# Interface mutations in a minibinder against bacterial ribosomal protein bS20

Target, small ribosomal subunit protein bS20: MYLKDEKMANHKQAIKRHKQSVKRRSTNRFFMSTMRTHLKRARHALTGEDKDLANDLVKNAAAYINKVASKGIIHRNKASRLVSRMSKRFNVTFEK

Starting binder, 94 residues: DESKKMLKKATSTFLDHAVAVFGKSSDGKIEELAKEFKAKDFKSFEELSEYTKKLLKKLEEVANNFKSPENKELLLEMISKFKKLVEKYEKLHQ

Structure prediction before any mutation:
Amino acid sequence: MYLKDEKMANHKQAIKRHKQSVKRRSTNRFFMSTMRTHLKRARHALTGEDKDLANDLVKNAAAYINKVASKGIIHRNKASRLVSRMSKRFNVTFEK
Amino acid sequence: DESKKMLKKATSTFLDHAVAVFGKSSDGKIEELAKEFKAKDFKSFEELSEYTKKLLKKLEEVANNFKSPENKELLLEMISKFKKLVEKYEKLHQ
């Protein structure tokens, strides 16, 4: 009787931790997926001829990436690398 | 309540991102929605979840008024994905 009550309590705590883990992973996946969407759109614009559109989308992606890093979702070194690569591509494509 | 705390943090972070990316396009409307959300104290997960869904509808209206089709499409996609996250929280809260 007593041991069954302890097993029920431990099982309930394991389910709670699992649900919290799923919520944390889903939240992280949302922010990462959204970052990839920003990057995809900015990179596509960098293959086109519309400098103003490319500039806007690069700025949008950089703002998002930096905010994601400031919240600790990604390392700031990754954020810096992503933003730097995008800025370099913009300058190569449009700066003369 | 852990679910409430987690969802409020996720929604606040989502709104901060929307402000950072689209704030100038929204004529201050996204900033206003973010400020109202952060100031509000929610008594339950259910209250927070319902408020968040109403807030996302308002944010869709802001997105639909953007002059840039690219910014509109981008924000609407972000909102759609965030709605799926809220639904996941609701399912797991039960």
């Amino acid at each position: 009787m007593y041991l069954k009550d302890e097993k029920m309590a431990n099982h309930k705590q394991a389910i709670k931790r699992h649900k919290q883990s799923v919520k944390r992973r889903s939240t992280n996946r949302f922010f990462m997926s959204t970052m990839r969407t920003h990057l995809k759109r900015a990179r596509h614009a960098l293959t086109g001829e519309d400098k103003d559109l490319a500039n806007d989308l690069v700025k949008n992606a950089a703002a998002y990436i930096n905010k994601v890093a400031s919240k600790g979702i990604i390392h700031r070194n990754k954020a810096s690398r992503l933003v730097s690569r995008m800025s370099k591509r913009f300058n190569v494509t449009f700066e003369k | 309540d852990e679910s409430k705390k987690m969802l409020k943090k996720a929604t606040s972070t989502f709104l901060d991102h929307a402000v950072a990316v689209f704030g100038k396009s929204s004529d201050g409307k996204i900033e206003e929605l973010a400020k109202e959300f952060k100031a509000k104290d929610f008594k339950s997960f259910e209250e927070l979840s319902e408020y968040t869904k109403k807030l996302l509808k308002k944010l869709e209206e802001v997105a639909n008024n953007f002059k840039s089709p690219e910014n509109k499409e981008l924000l609407l996609e972000m909102i759609s994905k965030f709605k799926k996250l809220v639904e996941k929280y609701e399912k797991l809260h039960q």

The binder lays helices 1 and 4 across a largely helical site. The target presents an aromatic patch (F30, F31, Y64) bordered by polar residues (T27, T34, H38, N60) and positive charges (K23, R41, K67, K71). All structures and binding effects described here are computed, not measured. Each variant is compared with the reference, the best design up to that point.

## 1. S3D

If S3D is made, the binder is predicted to bind better. In helix 1, the serine's hydrogen bond to target K23 becomes a salt bridge, which probably outweighs the lost contact between binder E2 and target Q20. This variant becomes the reference.

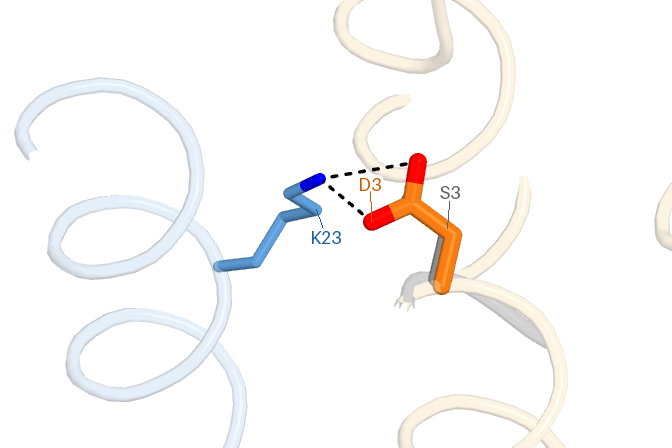
S3D beside target K23, with the old side chain gray, the new one orange and the target residue blue. Only one of the repeated predictions is pictured each time, with dashes for its possible hydrogen bonds; the description keeps to bonds found in a majority of the models.

## 2. E70Y, L74D

With E70Y and L74D, the modelled binder appears to bind about as tightly. Both lie in helix 4. Position 70 still touches target L53, while D74 keeps the leucine's contacts with target H38 and R41 and adds a salt bridge to R41. The cost of partly burying a carboxylate may offset that pairing. The reference stays.

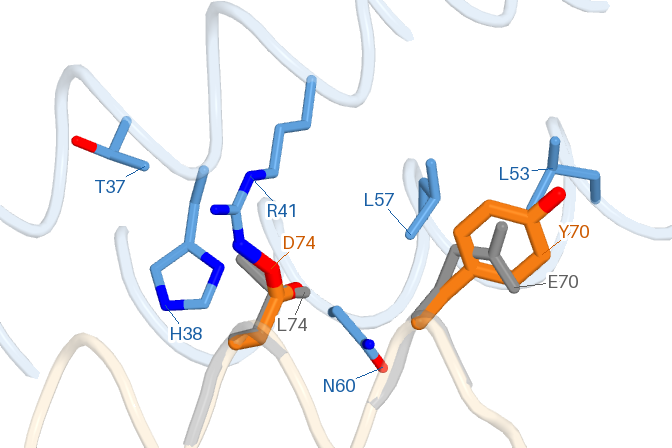
L74D and E70Y near target H38, R41 and L53.

## 3. F14V, F82H, L92F

For F14V, F82H and L92F, the predicted outcome is a large loss of affinity. In the reference, binder F14 and F82 rest against target F30, and binder L92 against target V22 and K23. The variant cannot be placed reliably and is dropped. Thinner hydrophobic cover for F30 is a plausible cause, though no mutation is isolated.

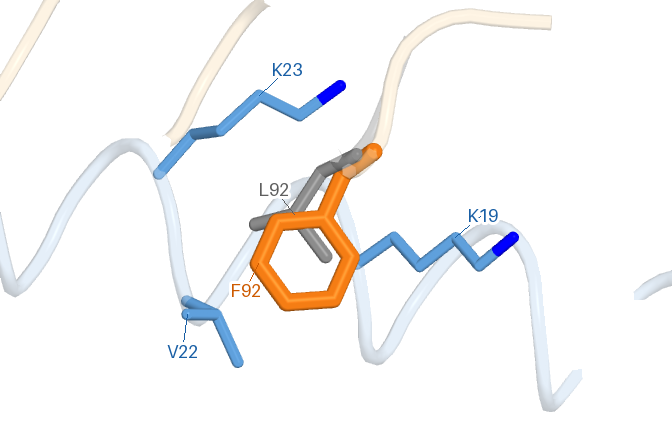
L92F near target K19, V22 and K23, with the variant laid onto the reference pose.

## 4. A20F, F22T, L92Q

With A20F, F22T and L92Q, the binder is expected to hold the target far less firmly. In helix 1, F20 only grazes the target, T22 gives up a marginal contact, and neighbouring V21 loses target N60 and A63. Binder Q92 gains contact with target K19 and a backbone hydrogen bond to K23, so disturbed seating of helix 1 seems the likelier problem. None is kept.

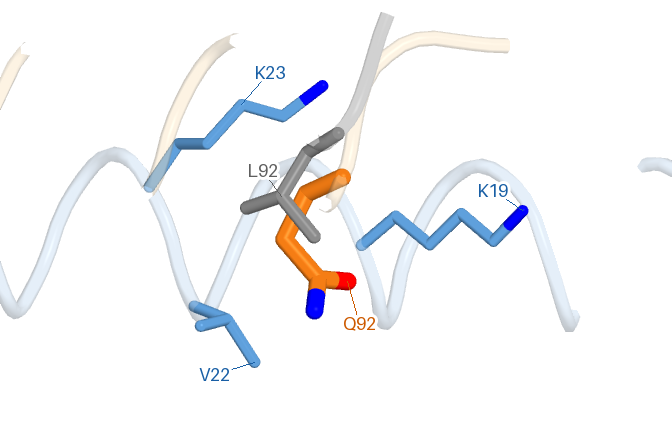
L92Q beside target K19, V22 and K23.

## 5. F14Y, L74R

If F14Y and L74R are made, predicted binding is far worse, and no dependable model of the complex emerges. Tyrosine would bring a hydroxyl to the nonpolar contact with target F30, and arginine would put a like charge beside target R41. Either could be responsible, and both are discarded.

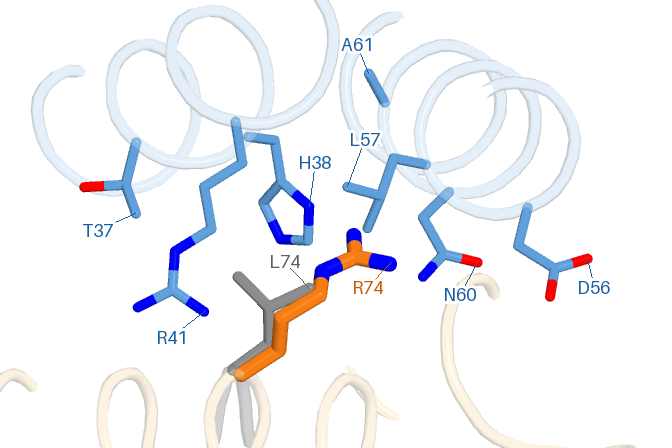
L74R near target H38, R41 and N60, with the variant laid onto the reference pose.

## 6. E73F, L74Y

With E73F and L74Y, the binder appears to bind less tightly in the prediction. Binder Y74 reaches target T37 and hydrogen-bonds to H38, but F73 cannot keep the glutamate's salt bridge to target R41. The lost charge pair may matter more than the added contacts. The reference is unchanged.

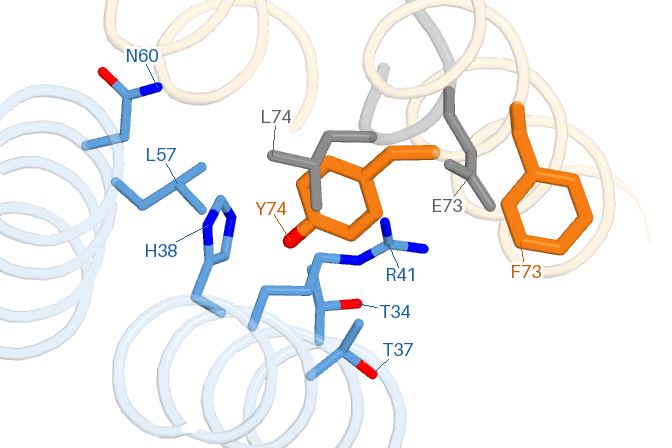
L74Y and E73F near target T37, H38 and R41.

## 7. A20R, V21T

For A20R and V21T, the computed outcome is a loss of affinity. Binder V21 fits against target N60, A63 and Y64, whereas threonine touches H38 and hydrogen-bonds to Y64. Binder R20 meets target A63, and binder D16 loses its salt bridge to target K71. Added polarity at 21 or positive charge near the target's lysines may be unfavorable. Neither is kept.

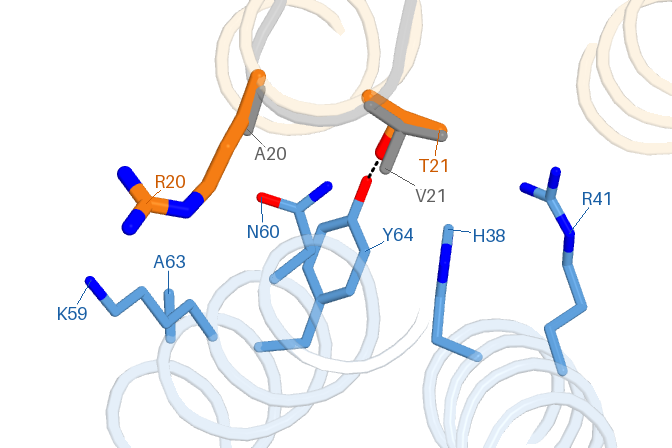
V21T and A20R near target H38, A63 and Y64, with the old binder laid onto the new pose.

## 8. M78Y, K88N, Y89D

With M78Y, K88N and Y89D, the binder is predicted to hold the target much less firmly. Along helix 4, Y78 adds contacts with target F30 and Y64, but positions 88 and 89 lose hydrogen bonds to target S26 and T27, respectively. Crowding at 78 or removal of the ring at 89 could explain the result. The variant is dropped.

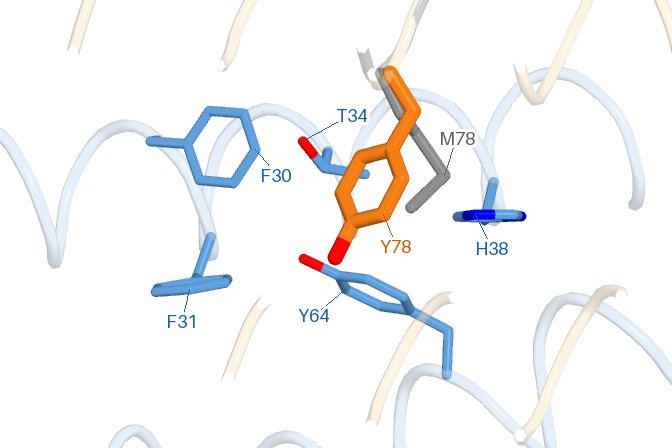
M78Y among target F30, T34 and Y64.

## 9. Y89W

If Y89W is made, the binder is expected to bind worse. Tryptophan preserves the contact with target K23 and the hydrogen bond to T27. However, binder K88 loses its hydrogen bond to target S26, and binder M6 leaves target R24, suggesting that the larger ring unsettles its surroundings. Tyrosine stays.

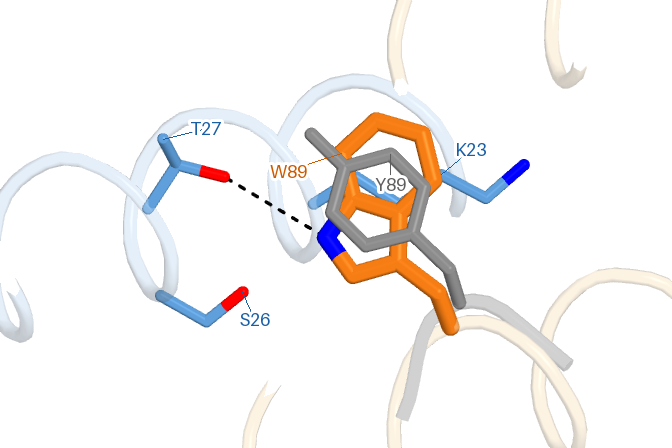
Y89W beside target K23, S26 and T27.

## 10. F82L

With F82L, the modelled binder appears to bind less tightly. Leucine still meets target F30, but contacts shift elsewhere, with binder V21 leaving target A63. The phenyl ring may suit F30 better or brace the binder's helices more effectively. Phenylalanine is retained.

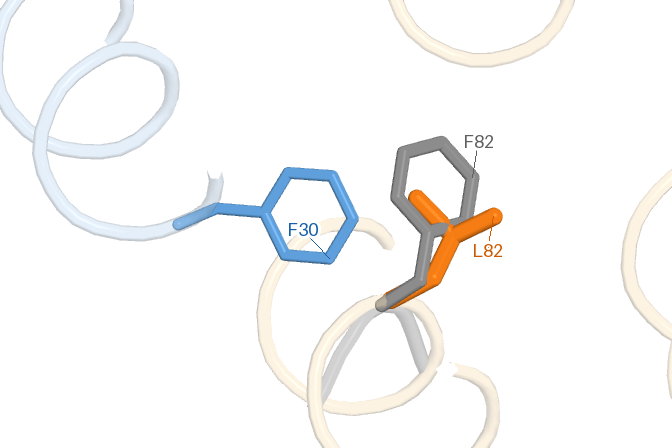
F82L beside target F30.

## 11. H17W, M78L

For H17W and M78L, the predicted outcome is reduced affinity. Binder H17 lies against target F31, Y64, K67 and V68; tryptophan keeps only Y64 and adds a hydrogen bond to target H38. Binder L78 touches target T34 as methionine does. The indole may be too bulky, although the mutations are not separated. The reference stands.

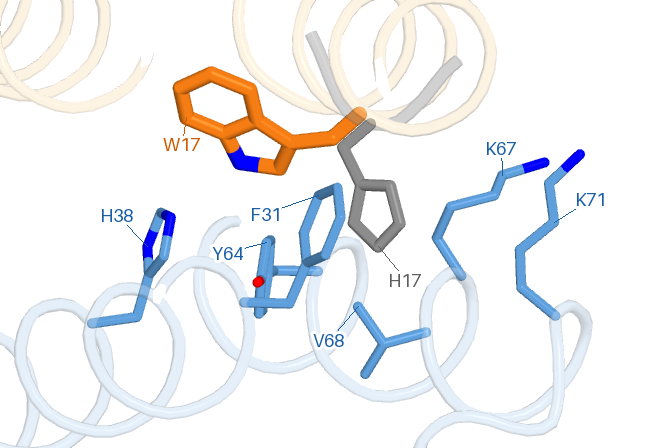
H17W among target F31, H38, Y64 and V68.

## 12. F14M, E77D

With F14M and E77D, the binder is computed to hold the target more firmly. Binder M14 maintains contact with target F30, while the shorter D77 gives up a salt bridge to target R41. Binder M78 now reaches F30, and binder K81 engages target S33 more fully. Flexible methionine may let this region settle, but either mutation could contribute. This variant becomes the reference.

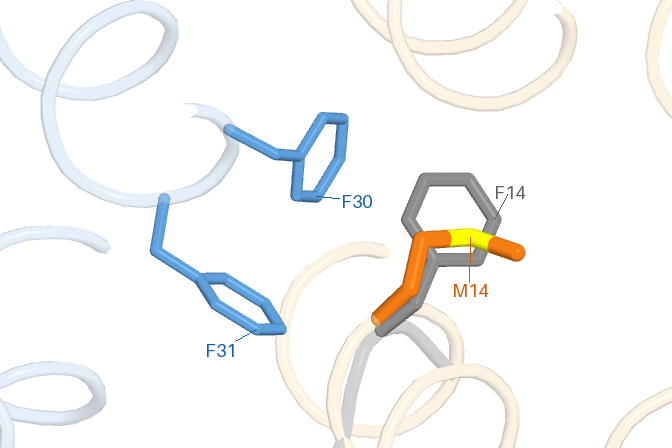
F14M beside target F30 and F31.

## 13. E73Q, K81R

If E73Q and K81R are made, the binder is predicted to bind worse. Neutral Q73 loses the salt bridge to target R41. Binder R81 trades the lysine's hydrogen bonds with target S33 and T37 for bonds to T34 and the F30 backbone. Both changes plausibly weaken the polar anchoring of helix 4, and neither is kept.

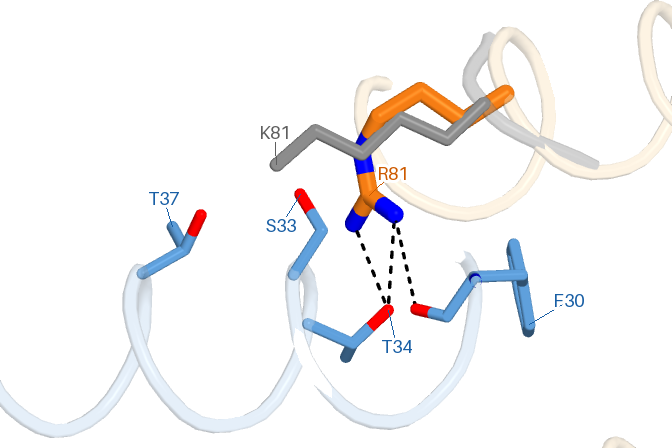
K81R near target F30, S33, T34 and T37.

## 14. V21I

With V21I, the binder appears to bind less tightly in the model. Isoleucine keeps target N60 and Y64 but exchanges A63 for H38. That small shift does not clearly explain the loss, though the space may simply fit valine better. Valine stays.

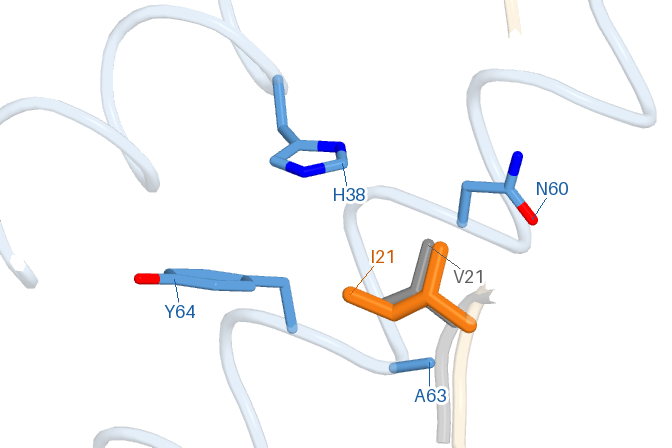
V21I among target H38, N60, A63 and Y64.

## 15. T13I, H17A, Y89F

For T13I, H17A and Y89F, the predicted outcome is a gain of affinity. Binder I13 keeps target F31 and K71 and extends to I73 in a target loop. Binder A17 retains only target Y64, and F89 stays against target K23 without the hydrogen bond to T27. Broader hydrophobic contact at 13 and less crowding at 17 may explain the gain, but their shares are unknown. This variant becomes the reference.

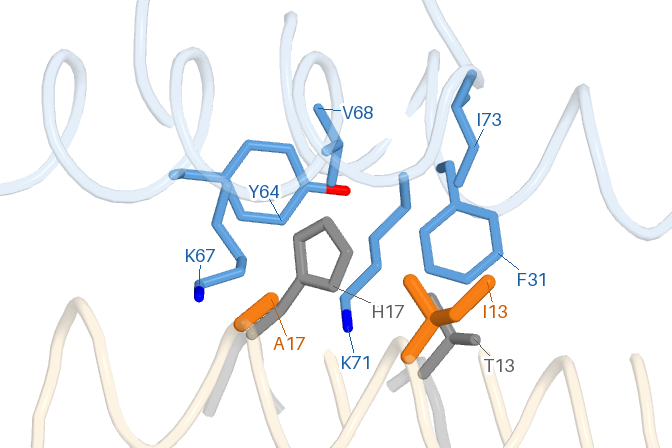
H17A and T13I near target F31, Y64, K71 and I73.

## 16. E73D, F89Y

With E73D and F89Y, the binder is expected to hold the target about as firmly. Aspartate preserves the salt bridge to target R41, and tyrosine restores the hydrogen bond to target T27. Unless the effects cancel, either acid serves at 73 and the hydroxyl at 89 adds little. The reference stays.

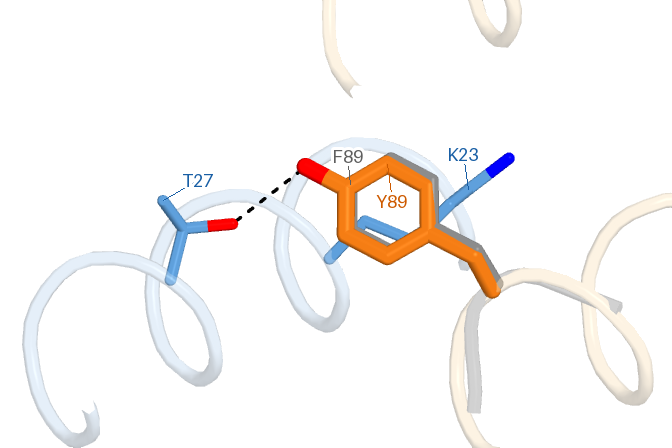
F89Y beside target K23 and T27.

## 17. D16S

If D16S is made, the binder is predicted to bind about equally well. Serine still touches target K67 but loses the salt bridge to K71, and binder E70 loses its own to target R41. These pairs seem dispensable, perhaps because water competes for them. The mutation is not carried forward.

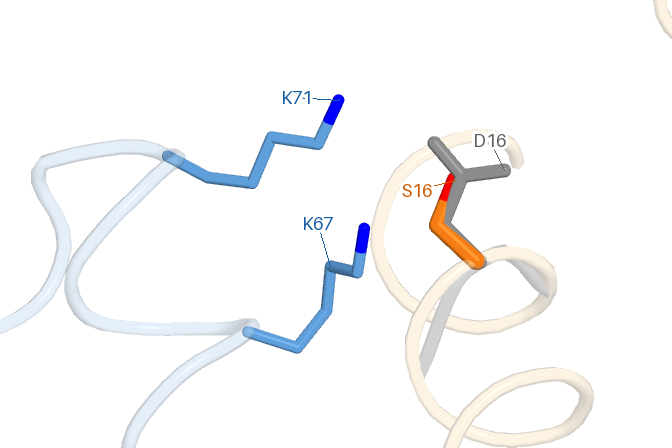
D16S beside target K67 and K71.

## Final design and target preferences

The best design is variant 15, which carries S3D, T13I, F14M, H17A, E77D and Y89F. It is predicted to bind far better than the starting binder, with a confidently modelled interface.

Final sequence: DEDKKMLKKATSIMLDAAVAVFGKSSDGKIEELAKEFKAKDFKSFEELSEYTKKLLKKLEEVANNFKSPENKELLLDMISKFKKLVEKFEKLHQ

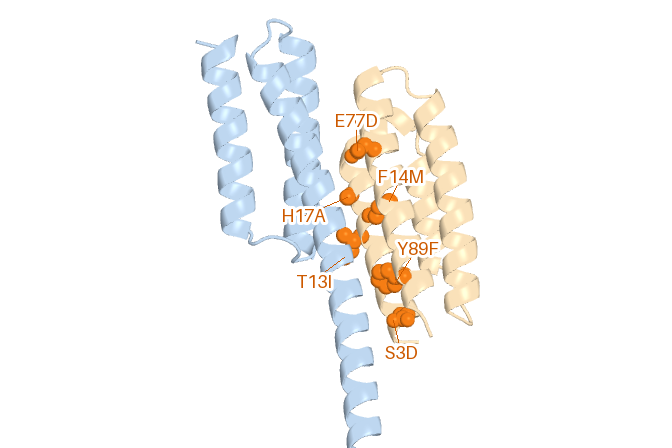
The final complex, with the target pale blue, the binder pale orange and side chains that differ from the start as orange spheres.

The predictions favor a closely fitted nonpolar face over target F30, F31 and Y64, built from binder I13, M14, A17, V21, M78 and F82. Single mutations support valine at 21, phenylalanine at 82 and a ring smaller than tryptophan at 89, beside target K23. The preferences at 13, 14, 17 and 78 rest on combined mutations.

Around this face, the predictions favor an acid at binder position 3 for target K23 and, less certainly, an acid at 73 for target R41 and lysine at 81 for target S33 and T37. They argue against enlarging binder positions 17, 20, 21 and 78, placing arginine or tyrosine at 74, or removing the aromatic rings at 82 and 89, although most of those changes are seen only alongside others.